Side-chain replacements in a minibinder against a DinB family protein from Bacteroidota

Target sequence: MLIDDFNDIIDYWIAGLNHYTFEQLSTKPSAESWSLGQLYMHLLENTDFYIDQIAICISNNDFLNEAAANHANEMFRNNEFPDQLIEGPPENAATPQPISKHQLQAALVSLKMKMNRTASLMAKSDFKGKTKHPGLNYFGAEDWLRFAEMHFRHHLRQKARIDIFLQQLTAND

Starting binder sequence: SRRYFEDLYEAAERKGMPLAARVEEVLRAMDRGRFTPRVMRRFKRAVARFAEEHNDPEINRYVAQLWI

Predicted complex (target, then binder):
Amino acid sequence: MLIDDFNDIIDYWIAGLNHYTFEQLSTKPSAESWSLGQLYMHLLENTDFYIDQIAICISNNDFLNEAAANHANEMFRNNEFPDQLIEGPPENAATPQPISKHQLQAALVSLKMKMNRTASLMAKSDFKGKTKHPGLNYFGAEDWLRFAEMHFRHHLRQKARIDIFLQQLTAND
Amino acid sequence: SRRYFEDLYEAAERKGMPLAARVEEVLRAMDRGRFTPRVMRRFKRAVARFAEEHNDPEINRYVAQLWI
């Protein structure tokens, strides 16, 4: 269920790599904006963190009575990040560029496999532990998996804006 | 953007929170052209520790944006 939704969205991002040269992935629309490659790296780094959190949640019952913040529960109920959460991202210079398309593709495939193994362990676990999201209070294992899928889906709007920029560059040539 | 960190600094300083010093380190790194992935990773780690110790709704809303 949740894992099928995650597999669908990460497969979309993996397949998307076939549409870009490495030069296009590295091209920043402006000094203030991520390149598409940086966006992919951002998604990789954050999702790996979410997998680590799930692993903790299924290993004990720590914090099982804690709750997510009210606005996080609203996001989960709506199955969507609000537009307000994209305001004020970190400085784009701090996000690494990928080394190559091949490295990026291999990392995404590995991440997908890691999440699927984690979901299999979730299904077998009786533990209901939670870990703290730094700004949204406590998440259980399912919350982290939902958050990971929602995060990939949320950034589709940014991907679309970069796609338009890249198309305009080739049109003006 | 720099504005995000400036706003977070002002909120943390107004509340007397030690997070303000961590935000100031980021702002200085930006001014010197040294805002790197390493600086950001250290900042996120410090923020995570801070969030475990403090539960302020205003600060938490800024902090959550770092993981989006």

Every structure and effect described here is predicted, and none rests on a measurement.

1. With the binder replacements F to N at position 35, P to V at 37, R to Y at 61 and L to I at 66, affinity for the target will probably decrease. In the starting design, which serves as the reference, F35 rests on target A94 and P37 on target A94 and P96, while R61 and L66 only graze the surface. The new design cannot be placed reliably. Lost nonpolar packing around target A94 is a possible cause, but no replacement is isolated. The reference stays.

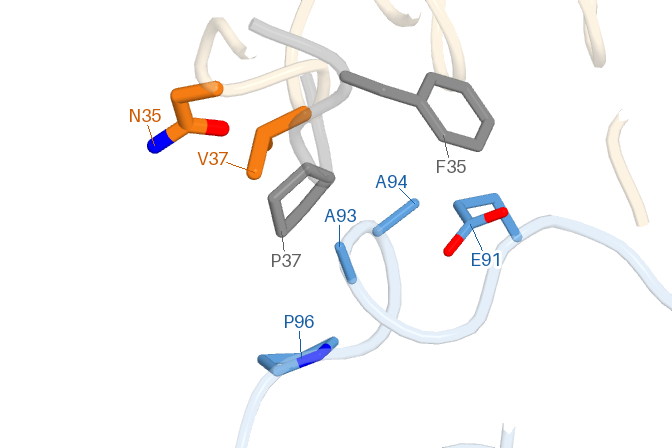
P to V at 37 and F to N at 35, overlaid on the reference pose near target E91, A93, A94 and P96, with old side chains gray, new ones orange and target residues blue. In every panel, a dashed line is a polar contact in that particular model; the text follows the consensus of the predictions, so the two can differ.

2. Swapped into the reference, F to Y at position 5 and R to Q at 61 leave predicted binding about the same. Binder F5 lies against target P90, and tyrosine preserves its aromatic ring; R61 has only a marginal contact with target H71 to lose. This may explain the tolerance, although the new pose is uncertain. Neither replacement is kept.

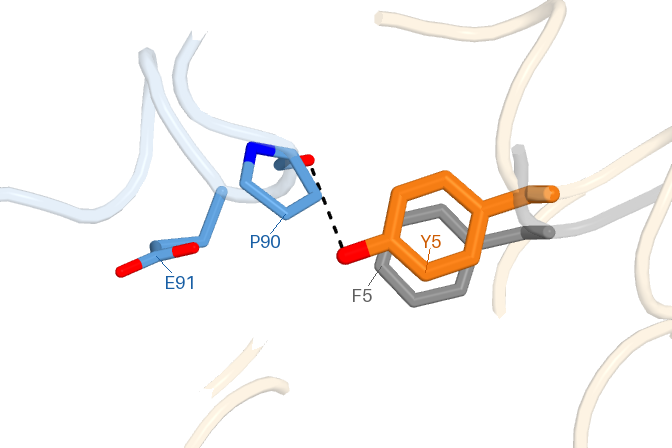
F to Y at 5, beside target P90 and E91.

3. Replacing F with Y at position 35 and R with E at 41 is expected to weaken the complex. Binder F35 contacts target A94, and R41 sits at the edge of target E45, where a glutamate could bring like charges together. Without a dependable pose this remains conjecture, and the reference is unchanged.

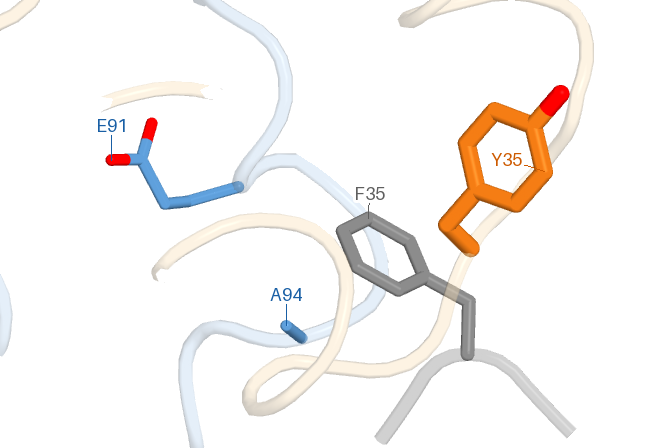
F to Y at 35, beside target E91 and A94.

4. In the model, K to T at position 44, A to H at 64 and I to W at 68 render the binder less sticky toward the target. Binder K44 hardly reaches target N46, but A64 fits against target G135 and L136. The terminal I68 lies among target F81, L85 and F147, its backbone hydrogen-bonded to target H42, H151 and H155. Bulky rings may crowd these two sites, though no trustworthy pose shows this. The design is set aside.

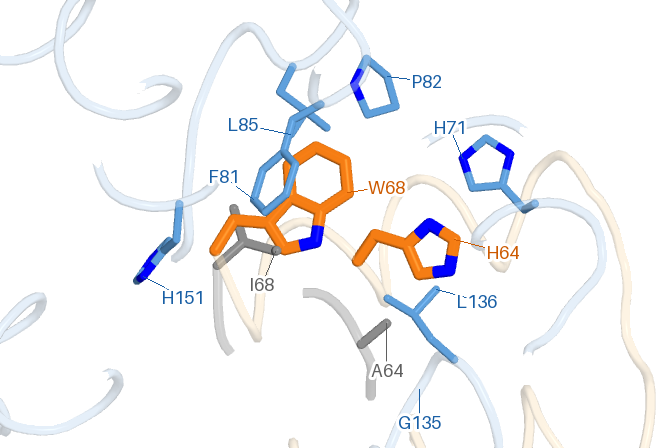
I to W at 68 and A to H at 64, among target F81, L85, G135, L136 and H151.

5. M to L at position 40 and I to M at 68 leave the binder's predicted hold tighter than that of the reference. In helix 3, L40 keeps the contact with target A94 and adds target E91. M68 packs against target M75 and F81 and retains the backbone bond to target H42, while isoleucine's other contacts lapse. Its flexible, unbranched chain may suit this nonpolar site, but either replacement could be responsible. Binder S1 also gains a backbone bond with target P90, and A51 loses one to target K132. This design becomes the reference.

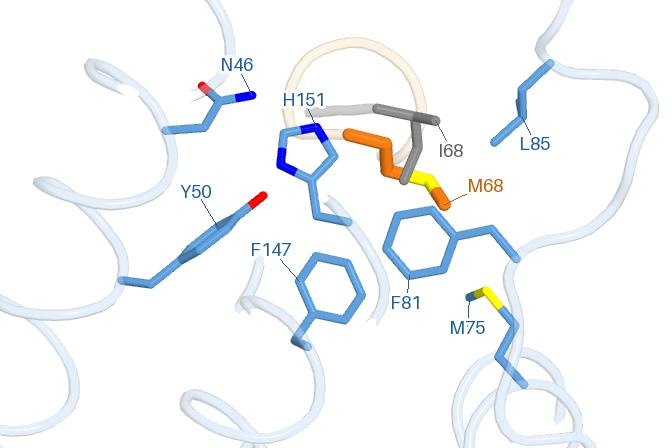
I to M at 68, among target M75, F81, L85, F147 and H151.

6. Given V to L at position 63, A to P at 64 and W to F at 67, affinity will probably fall sharply. All three lie in helix 4, where V63 meets target P134, A64 meets target G135 and L136, and W67 covers target F49 and P134 while its backbone bonds to target Y50. No reliable arrangement emerges for the new design, and the old contacts do not explain the loss. Design 5 remains the reference.

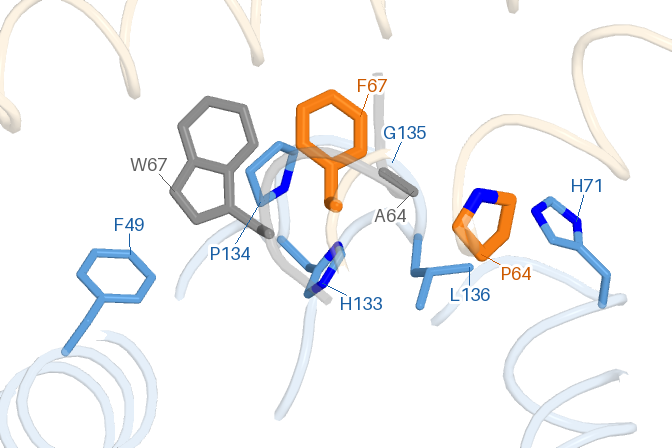
W to F at 67 and A to P at 64, near target F49, P134, G135 and L136.

7. Introduced into the reference, F to Y at position 5, A to S at 51, L to F at 66 and W to F at 67 greatly boost predicted binding. Binder Y5 and F66 maintain the packing on target P90, and the tyrosine hydroxyl adds a hydrogen bond to that proline's backbone. Where A51 has no stable contact, S51 touches target P134 and bonds through its backbone to target K132. F67 preserves tryptophan's contacts and adds packing and a backbone bond with target H133, perhaps because the smaller ring allows a closer approach. Elsewhere, binder P37, K44 and H54 engage target P96, N46 and K132 respectively, while S1 and A48 lose contacts. The four replacements cannot be credited separately, and all enter the new reference.

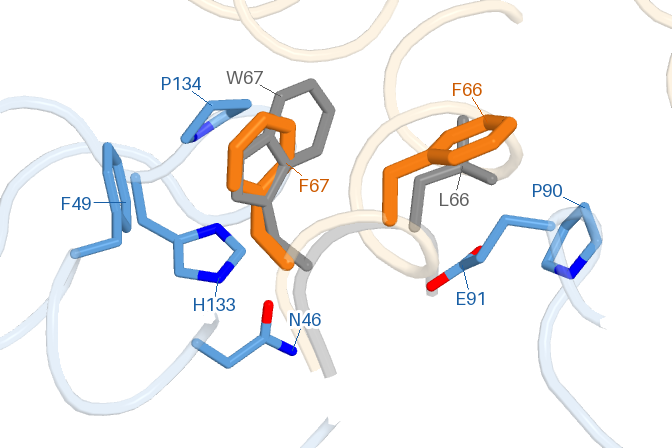
W to F at 67 and L to F at 66, near target F49, P90, H133 and P134.

8. P to R at position 37 with R to L at 41 is expected to weaken the complex severely. R37 still contacts target P96 and forms a salt bridge with target E45, whereas L41 gives up arginine's faint contact with that glutamate. Binder F35 loses its packing on target A94, and K44 and S51 lose their bonds to target N46 and K132. Proline's rigidity may help position helix 3 in a way that a salt bridge cannot replace. Design 7 is retained.

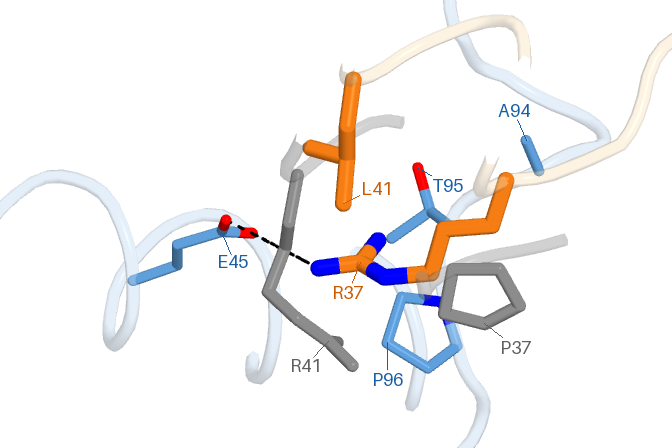
P to R at 37 and R to L at 41, near target E45, A94 and P96.

9. As computed, S to A at position 51, N to G at 60 and V to L at 63 make the binder less sticky. A51 keeps serine's contacts, L63 packs more fully on target P134 than valine, and binder A64 gains a backbone bond to that proline. G60, however, nearly loses asparagine's contact with target G135. That loss, or glycine's flexibility within helix 4, may outweigh the gains. The reference stands.

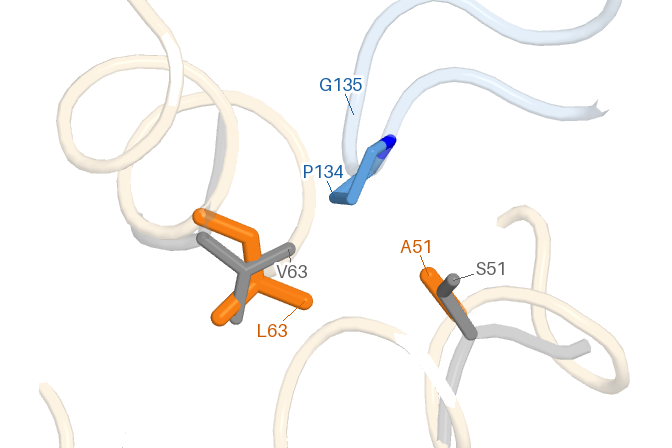
S to A at 51 and V to L at 63, beside target P134 and G135.

10. P to R at position 37 and Q to N at 65 leave the modelled hold far looser. N65 settles on target P89, which glutamine only brushes, and binder Y4, A48 and F66 also gain packing. R37 again touches target P96 and pairs with target E45, and the same F35, K44 and S51 contacts disappear as in design 8. The repetition points to the shared replacement at 37 as the likely cause. Neither replacement is adopted.

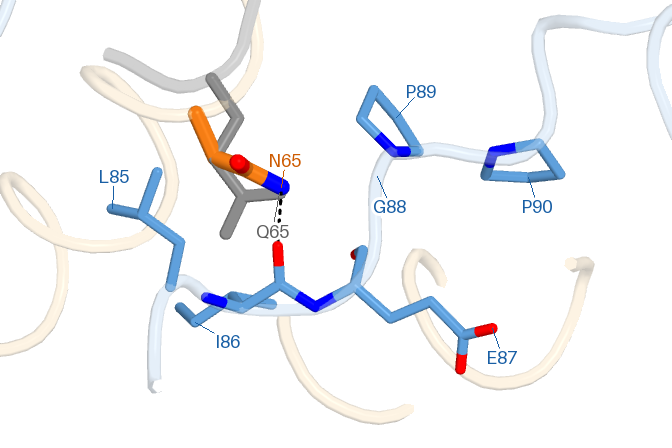
Q to N at 65, alongside target L85 through P90.

11. In the event of P to W at position 37, A to F at 48 and F to R at 66, affinity will probably drop steeply. The reference sets P37 on target P96, F66 on target P90 and A48 just within reach of target P134. Enlarging two small residues while trading a ring for a charge could disturb all three sites, but the new placement is too uncertain to tell. The reference is kept.

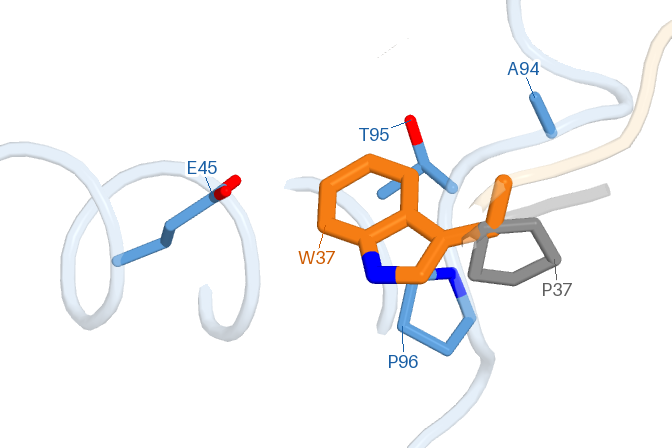
P to W at 37, near target E45, A94 and P96.

12. Placed in the reference, P to A at position 37, K to R at 44 and N to L at 55 strongly impair predicted binding. Beforehand, P37 rests on target P96, K44 hydrogen-bonds to target N46, and the loop residue N55 skims target K132 and N137. The new contacts cannot be assigned. Since even a small substitute at 37 accompanies a loss, proline's backbone constraint may matter more than its size. Design 7 continues as the reference.

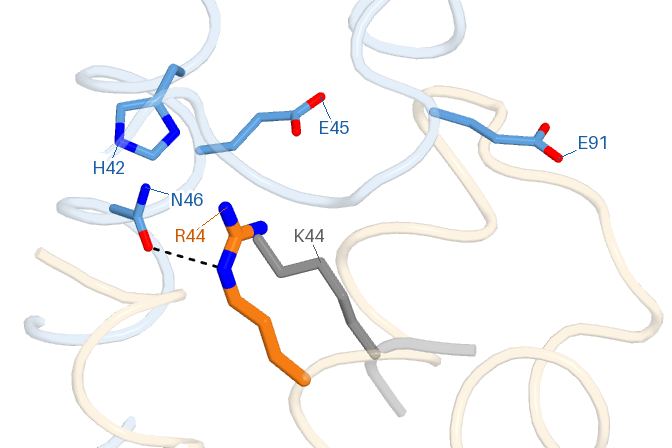
K to R at 44, near target H42, E45, N46 and E91.

13. Together, Y to W at position 5, F to L at 35, A to R at 48 and F to Y at 67 are expected to weaken the complex greatly. They remove the hydroxyl bonded to target P90 and the ring lying on target E91 and A94. They also introduce a charge near target P134 and a hydroxyl on the ring that meets target F49, H133 and P134. Any of these could be costly, and no credible pose distinguishes them. None is carried forward.

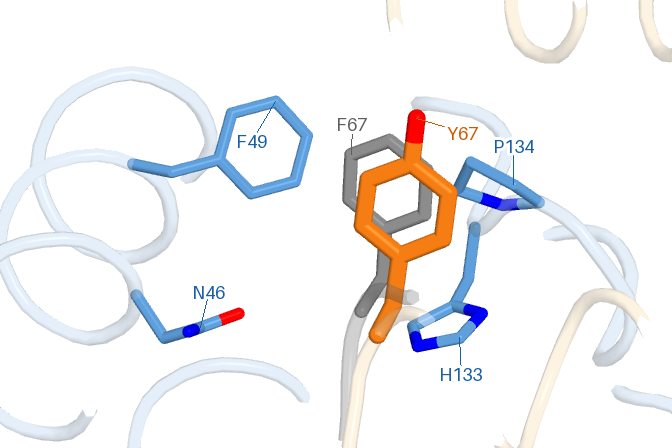
F to Y at 67, near target N46, F49, H133 and P134.

14. In the prediction, F to Y at position 35, V to L at 63 and A to P at 64 render the binder stickier. Y35 shifts its packing from target E91 and A94 to A93 and A94, and hydrogen-bonds to the backbone of target P90. L63 firms up valine's slight contact with target P134, and P64 takes alanine's place on target G135 and L136. Binder K44 and M68 lose their bonds to target N46. Each of these replacements also occurs in an earlier, poorer design (3, 6 or 9), so its value appears to depend on the accompanying residues. This design becomes the reference.

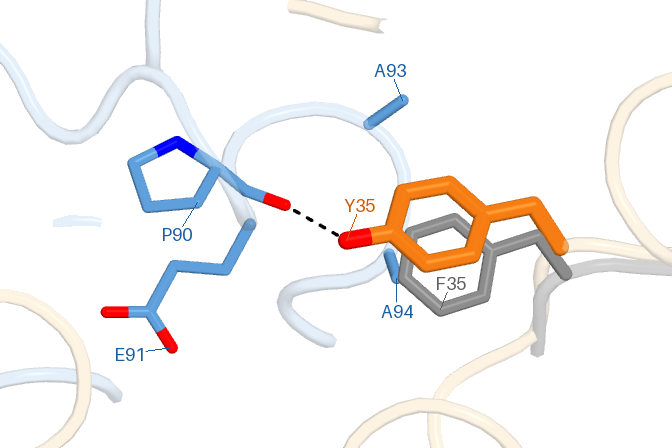
F to Y at 35, beside target P90, E91, A93 and A94.

15. L to I at position 63 and P to M at 64 leave the computed hold much looser. I63 adds target G135 to its contact with P134, while M64 leaves target G135, keeps L136 and extends to H71 and M75. Binder Y62 gains target I86, but K44 loses its salt bridge to target E45, Q65 its packing on target L85, and F67 its backbone bond to target H133. The longer methionine or the differently branched isoleucine may displace helix 4. Both are discarded.

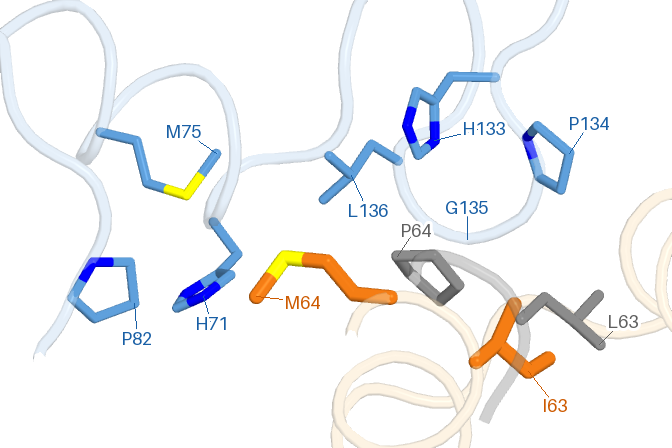
P to M at 64 and L to I at 63, near target H71, M75, P134, G135 and L136.

Design 14 is the best overall and is predicted to bind far better than the start. It carries Y5, Y35, L40, S51, L63, P64, F66, F67 and M68.

Final sequence: SRRYYEDLYEAAERKGMPLAARVEEVLRAMDRGRYTPRVLRRFKRAVARFSEEHNDPEINRYLPQFFM

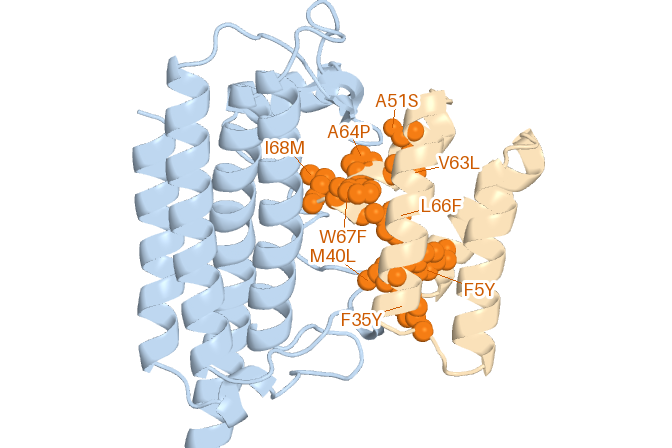
The final complex, with the target pale blue, the binder pale orange and side chains that differ from the start as orange spheres.

The predictions favor a binder whose helix 4 lies closely along target P134 to L136, with leucine at 63, a compact residue at 64 and phenylalanine at 67 reaching target F49. Binder S51 and N60 support this patch, and a flexible, nonpolar M68 occupies the site formed by target M75, F81, L85 and F147. On the target stretch from P90 to P96, they favor aromatic rings at binder positions 5, 35 and 66, a tyrosine hydroxyl within reach of the target P90 backbone, proline at 37 and leucine at 40. Binder K44 supplies a positive charge for target E45 and E91.

The clearest thing to avoid is replacing binder P37, since every design that does so is predicted to bind worse. Large residues at 48 or 64, glycine at 60 and tryptophan at 68 also appear only in poorer designs. Because the replacements all come in groups, these preferences are inferences about combinations, and added contacts alone do not ensure better predicted binding.